# Nanobody substitutions against a pyridoxamine 5'-phosphate oxidase N-terminal domain-containing protein

The target is a pyridoxamine 5'-phosphate oxidase N-terminal domain-containing protein from Actinomycetes.

Target sequence: MTLSTREREQFLAEPHIGALSVVERPDRAPLTVPIWYQYTPGGELWVRTGPDSRKARAIRSAGRFSLMVQRTEPTVRYVSVEGPVTRTAPDSHELSWEMAARYLPEDQVAAFVEYDRTRLGEHFVLYMRPEHWVAADLGSF

Starting nanobody binder, numbered sequentially along the chain: QVQLVESGGGLVQVGGSLRLSCVVSGSSSNLLVIGWYRQAPGKRREMVADIIIFGRAYYAGSVKGRFTISRDNAKKTSYLQMNNVKPEDTGVYYCRLLNSSDYWGQGTQVTVSS

Computed backbone of the complex, before any changes:
Amino acid sequence: MTLSTREREQFLAEPHIGALSVVERPDRAPLTVPIWYQYTPGGELWVRTGPDSRKARAIRSAGRFSLMVQRTEPTVRYVSVEGPVTRTAPDSHELSWEMAARYLPEDQVAAFVEYDRTRLGEHFVLYMRPEHWVAADLGSF
Amino acid sequence: QVQLVESGGGLVQVGGSLRLSCVVSGSSSNLLVIGWYRQAPGKRREMVADIIIFGRAYYAGSVKGRFTISRDNAKKTSYLQMNNVKPEDTGVYYCRLLNSSDYWGQGTQVTVSS
Repeated sequence: MTLSTREREQFLAEPHIGALSVVERPDRAPLTVPIWYQYTPGGELWVRTGPDSRKARAIRSAGRFSLMVQRTEPTVRYVSVEGPVTRTAPDSHELSWEMAARYLPEDQVAAFVEYDRTRLGEHFVLYMRPEHWVAADLGSF
Repeated sequence: QVQLVESGGGLVQVGGSLRLSCVVSGSSSNLLVIGWYRQAPGKRREMVADIIIFGRAYYAGSVKGRFTISRDNAKKTSYLQMNNVKPEDTGVYYCRLLNSSDYWGQGTQVTVSS
């Protein structure tokens, strides 16, 4: 079943673990990795990553990436979106907190943000404009 | 009540291997960061390794390449595989959970003999 524009945007706005895909080399299948992302309906999708990460280098070279999310209950549903990177921004405590609060229990957010700051290295933010969508609901299996 | 129970400590010869386990009970939420610390007699407790819920690990330089931290989220358990142990690895090994609060186990003794 095809999802309406509202349905696919609302599903992407939910905090699913994203599968990010980006062409790294023209003779290879895309690099695909799990990632946290933020999305508000009608807006841009953004991710945090390290500036020298493999995914960041591939995205800089390709200028675009795709992100797919899915669920299996109550029905099997997926949404995939791809588009160009429109801008980058420096990371901040506020952006780090917003992303963590989306995926973690409220009482773990502060601990994660501090761990990220001290252990996981520097980050920056990539914004992508959703241009091309593939989405379906496959029903209950 | 959150409890951390270490096991697997004991006597090991230089160059040998030992595997420590830490089982976390009493937490209803997923375990955010599990770590291993150690304390030698007369020294401060030092970080050995930690691992965040997504499996990314961080190691003290003195153990990198010799120790491996892992976690089984379904069992709420962390493991510390200690390979090629050295006399300076002797100490009490403590499991640490960083969630909303900071929790510690009672420790397990590791003694490296020549």

All structures and binding outcomes here are computed predictions, with none measured experimentally.

## The binder's loops and the target's helical face

Trial 1. Is there any binding benefit from S29F, D50N and S100G together?

Result: None. The combination is a large predicted liability, and the starting sequence remains the working design.

Beforehand, binder D50 in CDR2 packs against target Y115, hydrogen-bonds to it and forms a salt bridge with target R119. Binder S29 in CDR1 grazes target Q108, and binder S100 in CDR3 rests on target D107. The variant cannot be placed on the target with confidence. Asparagine lacks the charge for the salt bridge, which is a plausible cause, but the bulkier F29 or more flexible G100 could also contribute.

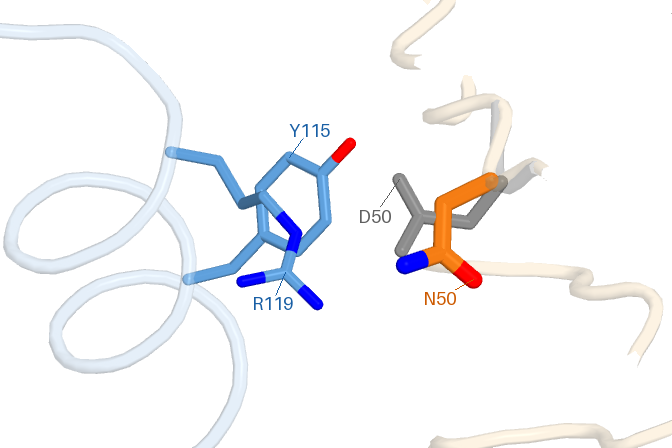
D50N laid onto the earlier design's pose near target Y115 and R119, with the old side chain gray, the new one orange and target residues blue. In every panel, a dashed line is a polar contact in that particular model; a bond that most other predictions lack is treated as absent in the text.

Trial 2. What does Y58V do to affinity for the target?

Result: It raises the predicted affinity, and Y58V enters the working design.

Binder Y58 in CDR2 lies against target R119, whereas the smaller valine only brushes target Y115, R119 and L120. Binder framework residue Y37 gains a hydrogen bond to R119, and binder I52 trades its contact with target F112 for one with L120. Removing the ring may let R119 settle against a better polar partner. The gain comes even though binder R96 now lies near the like charge of R119.

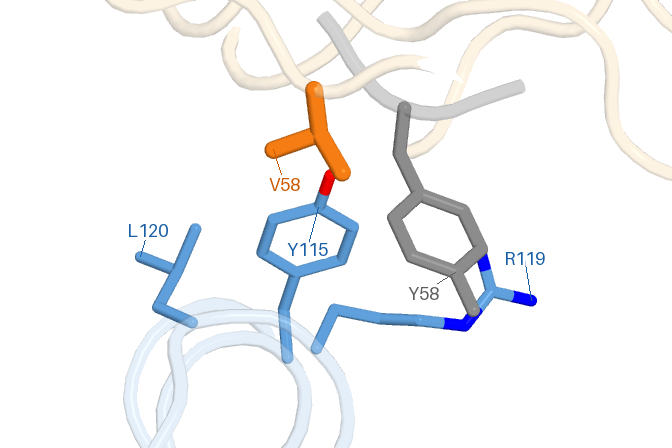
Y58V beside target Y115, R119 and L120.

Trial 3. Are L32T, V33W and I52Y, taken together, harmful or helpful?

Result: Very harmful, by prediction. The working design stays as it is.

In CDR1, binder L32 nestles among target L104, Q108, A111 and F112, while binder V33 meets target Y115. Binder I52 in CDR2 touches both Y115 and target L120. No reliable binding arrangement emerges for the variant. Threonine offers less nonpolar surface than leucine, and the new aromatic rings may crowd Y115, but this trial cannot separate those effects.

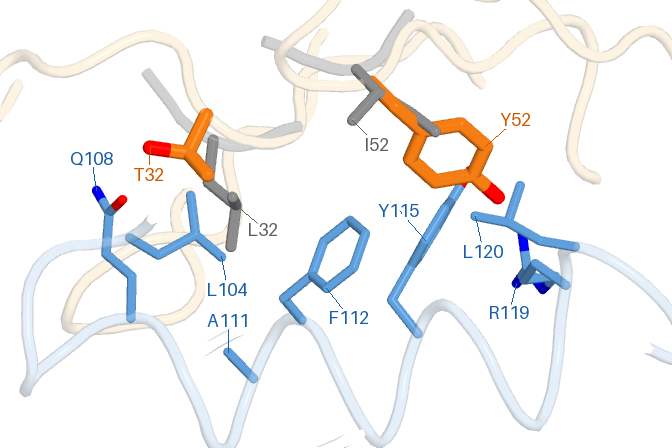
L32T and I52Y laid onto the earlier design's pose, with target L104, Q108, A111, F112, Y115, R119 and L120.

Trial 4. What happens to affinity when S29M, V33Y and R56L are introduced into the binder?

Result: Predicted affinity falls sharply, and all three substitutions are dropped.

In the working design, binder S29 skims target Q108 and binder V33 leans on target Y115. Binder R56 in CDR2 lies against target L120 and hydrogen-bonds to its backbone, which a leucine side chain cannot do. The variant's position on the target is too uncertain to interpret. As in trial 3, a large aromatic at binder position 33 accompanies a steep loss, though its share of the blame is unknown.

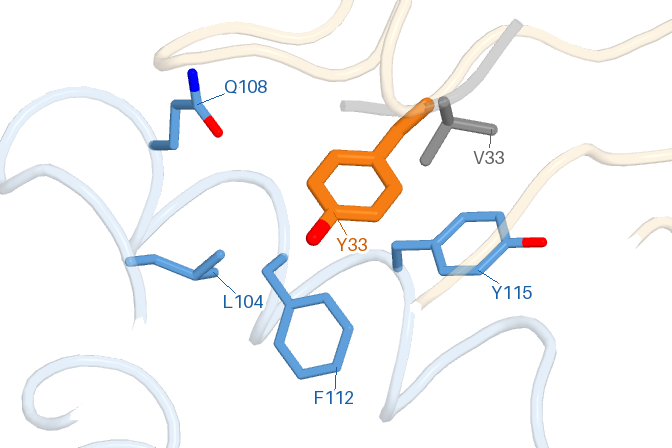
V33Y with target L104, Q108, F112 and Y115.

Trial 5. Does L32I improve complementarity at the interface?

Result: No, modelled binding worsens, so the working design keeps leucine.

Binder L32 reaches target L104, Q108, A111 and F112, but isoleucine retains only L104 and F112. The hydrogen bonds from the backbone of binder N30 to Q108 and from binder Y37 to target R119 also disappear. New contacts of binder I53 with target W36, and of binder F54 with target I17 and P34, do not make up the difference. Leucine and isoleucine are the same size, so shape is the likely issue: branching next to the backbone may seat CDR1 less well.

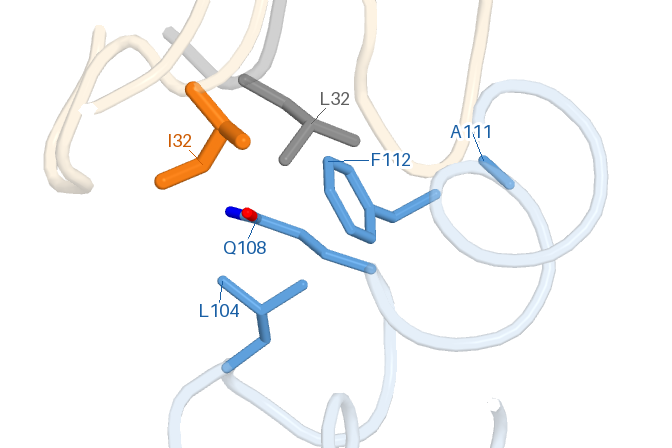
L32I with target L104, Q108, A111 and F112.

## The CDR3 and CDR2 edges of the interface

Trial 6. Is binding preserved, improved or reduced following S101T?

Result: Preserved, according to the prediction. The substitution is not carried forward.

Neither serine nor threonine at binder position 101, in CDR3, makes lasting contact with the target. The added methyl group probably has nothing to press against or collide with.

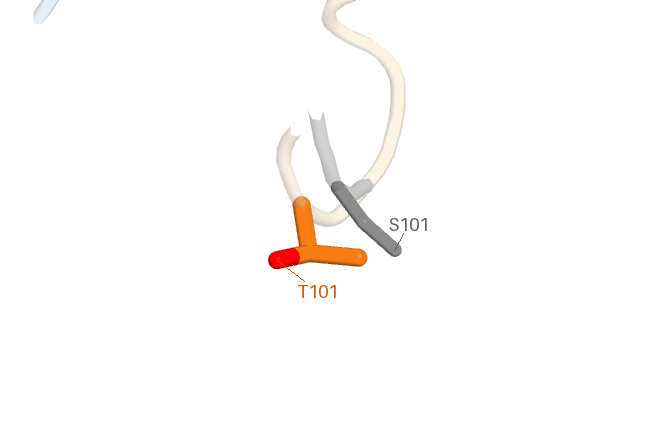
S101T, with no target residue close enough to be drawn.

Trial 7. Is there any binding benefit from R56E?

Result: None. It is a predicted liability, and arginine stays.

Binder R56 rests on target L120 and hydrogen-bonds to its backbone, while glutamate holds no stable contact. Binder F54 picks up target I17, but binder L32 loses target A111. Arginine is long and can donate a hydrogen bond to a backbone carbonyl. The shorter, negatively charged glutamate cannot donate one, which may account for the loss.

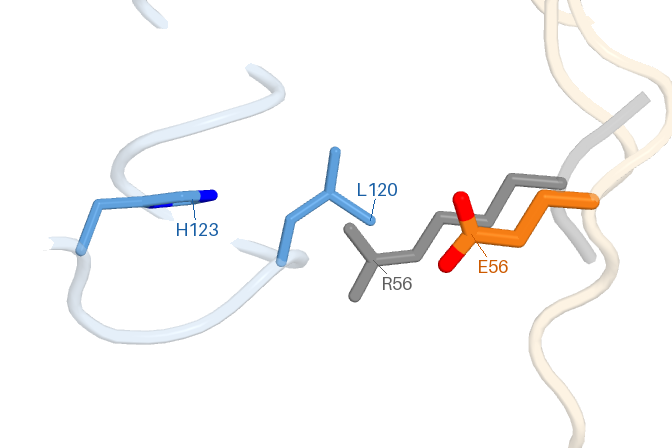
R56E near target L120 and H123.

Trial 8. What does F54L do to affinity for the target?

Result: It leaves predicted affinity about the same, and the working design keeps F54 at this step.

Binder F54 in CDR2 sits against target W36. Leucine keeps that contact and adds target I17 and I35, while binder I52 loses touch with target L120. This hydrophobic patch of loop and strand residues seems to accept either an aromatic or an aliphatic partner. A longer list of neighbors does not by itself mean a better design.

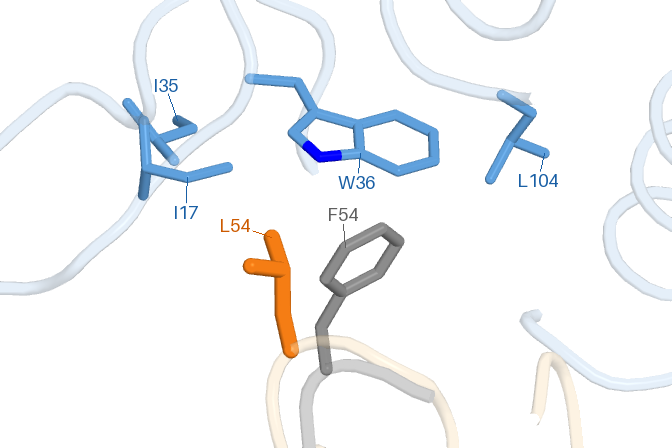
F54L with target I17, I35, W36 and L104.

## The target surface from L104 to L120

Trial 9. Is V33L harmful or helpful?

Result: Harmful, the prediction suggests. The working design retains valine.

Binder V33 contacts target Y115, but leucine moves to target F112 and the whole binder shifts. Binder L32 loses target Q108 and A111, and the backbone of binder N30 no longer hydrogen-bonds to Q108. Binder I53 gains target W36 and F112, and binder F54 gains target I17, without offsetting the loss. Position 33 appears short of room, a reading consistent with the tryptophan and tyrosine combinations in trials 3 and 4.

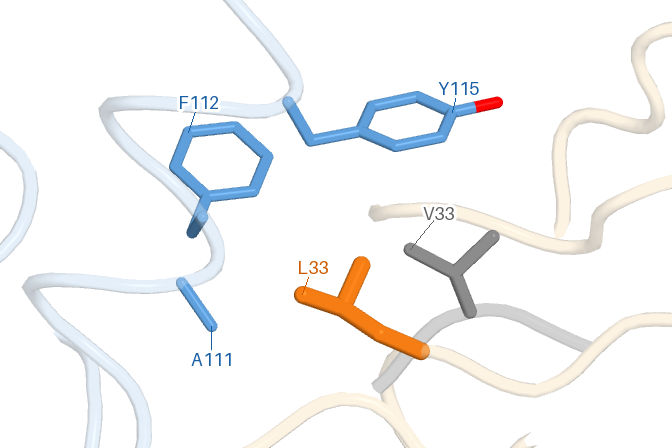
V33L with target A111, F112 and Y115.

Trial 10. What happens to affinity when R56N is introduced into the binder?

Result: Computed affinity falls, and the substitution is set aside.

The packing and backbone hydrogen bond that binder R56 makes with target L120 both vanish, and asparagine finds no steady partner. Asparagine is neutral and can donate hydrogen bonds, so the negative charge in trial 7 is unlikely to be the whole explanation there. Both replacements probably lack arginine's reach.

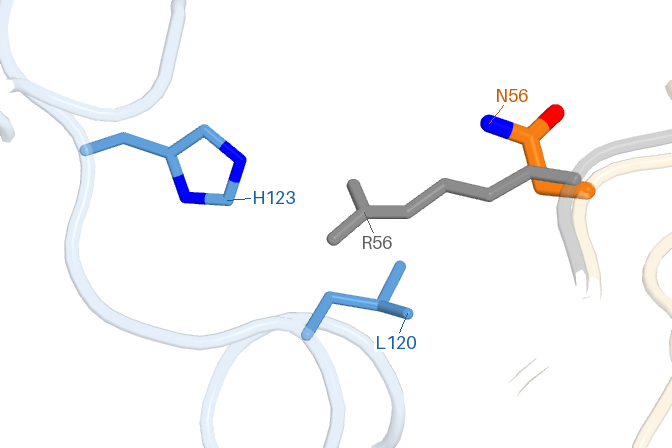
R56N near target L120 and H123.

Trial 11. Does N30G improve complementarity at the interface?

Result: No, predicted binding is essentially unchanged, and N30 remains in the working design.

Binder N30 in CDR1 hydrogen-bonds to target Q108 through its own backbone, and glycine does the same. The bond needs no side chain, which likely explains why removing one costs so little.

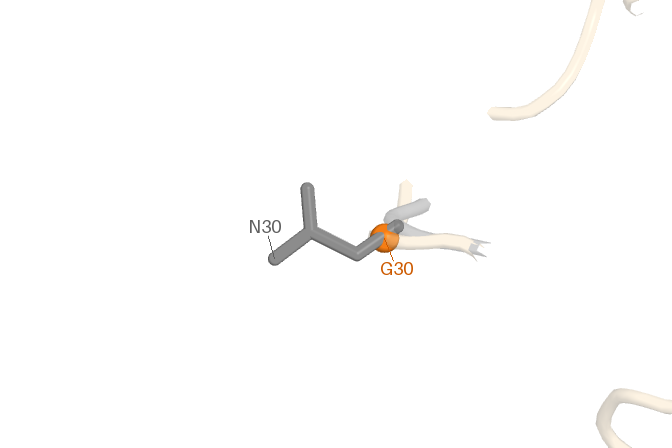
N30G, with no target residue near enough to appear.

Trial 12. Is binding preserved, improved or reduced following L32F?

Result: Greatly reduced in the prediction, so leucine stays.

Binder L32 fits among target L104, Q108, A111 and F112, but with phenylalanine there is no trustworthy model of the complex. The broad, rigid ring may not fit this space. Together with L32I, this suggests that hydrophobicity is not enough and that the site prefers leucine's shape.

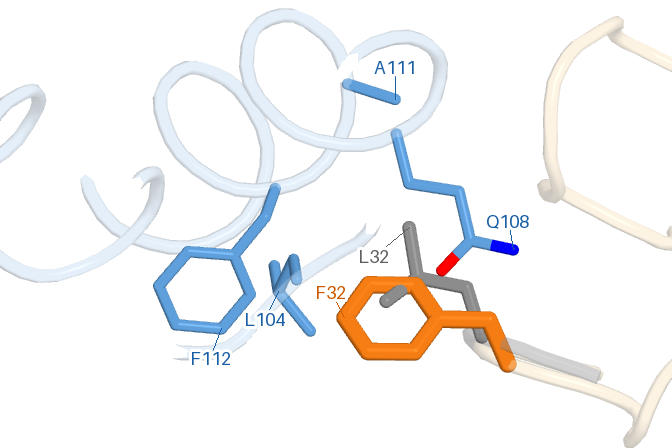
L32F with target L104, Q108, A111 and F112.

Trial 13. Is there any binding benefit from D50M?

Result: None. It is a severe predicted liability, and D50 is retained.

Methionine can replace neither the hydrogen bond from binder D50 to target Y115 nor its salt bridge to target R119, and the variant finds no convincing placement. Here a single substitution isolates the position. The carboxylate appears to be an anchor, which also fits the loss seen with the D50N combination in trial 1.

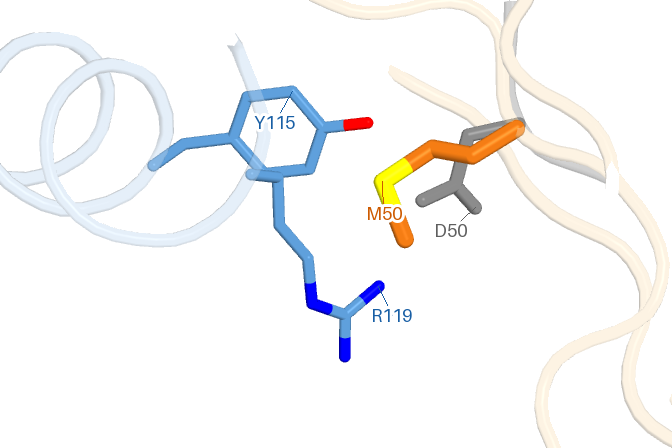
D50M laid onto the earlier design's pose beside target Y115 and R119.

## CDR3 and the W36 patch

Trial 14. What do F54S, L98I and N99D together do to affinity for the target?

Result: They lower predicted affinity steeply, and none is kept.

Before the change, binder F54 covers target W36. In CDR3, binder L98 presses on target A111 and Y115, and binder N99 lightly meets target Q108 and A111. The variant's orientation cannot be modelled with confidence. Serine gives up hydrophobic surface, isoleucine alters the branching, and aspartate adds a charge that may be costly to bury. Any of these could be responsible.

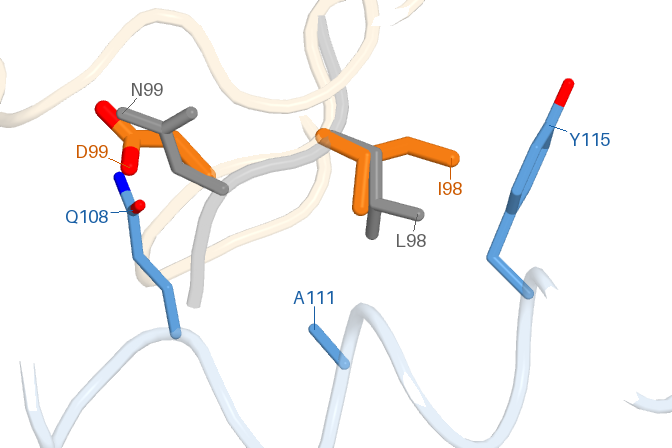
L98I and N99D laid onto the earlier design's pose, with target Q108, A111 and Y115.

Trial 15. Are S28T, F54L and N99L, taken together, harmful or helpful?

Result: Helpful, by prediction. All three enter the working design.

Binder position 28 in CDR1 has no sustained target contact as either serine or threonine. Binder L54 again extends from target W36 to I17 and I35. Binder L99 packs against target Q108, which asparagine only grazed. Binder N30 exchanges its backbone hydrogen bond to Q108 for a side-chain one, and binder V33 gains target F112. Binder L32 loses target A111, so that contact is apparently dispensable.

Since F54L alone makes little difference and T28 lies off the contact surface, N99L is a reasonable candidate for the gain. It is never tested alone, however, and the substitutions may act together.

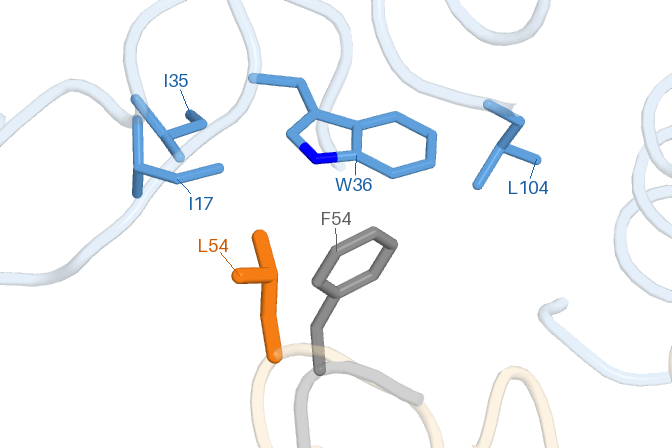
F54L in this variant, with target I17, I35, W36 and L104.

## The complete interface

The best design overall comes from trial 15 and carries S28T, F54L, Y58V and N99L. It is predicted to bind far better than the start, with moderate confidence in the modelled interface.

Final sequence: QVQLVESGGGLVQVGGSLRLSCVVSGSTSNLLVIGWYRQAPGKRREMVADIIILGRAVYAGSVKGRFTISRDNAKKTSYLQMNNVKPEDTGVYYCRLLLSSDYWGQGTQVTVSS

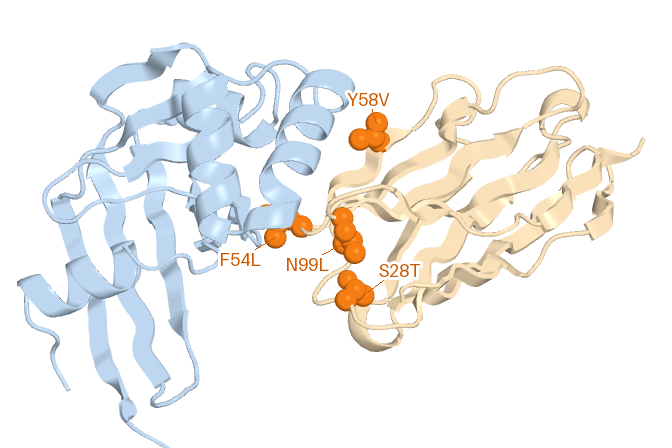
The whole final complex, with the target pale blue, the binder pale orange and side chains that differ from the start as orange spheres.

The predictions favor a polar anchor at target Y115 and R119, supplied by aspartate at binder position 50 and supported by binder Y37. Nearby, they prefer valine to tyrosine at binder position 58, and a long arginine at binder position 56 to reach the backbone of target L120.

Around target L104, F112 and Y115, they favor closely fitted aliphatic side chains: leucine at binder position 32 and valine at 33. Binder I52 and L98 also pack against Y115, though neither is varied alone. The target's W36 patch accepts leucine or phenylalanine at binder position 54, and leucine at binder position 99 appears to suit target Q108. Binder positions 30 and 101 tolerate the changes tried.

The predictions argue against removing the acid at binder position 50, shortening R56, enlarging V33, or replacing L32 with an aromatic or a differently branched side chain.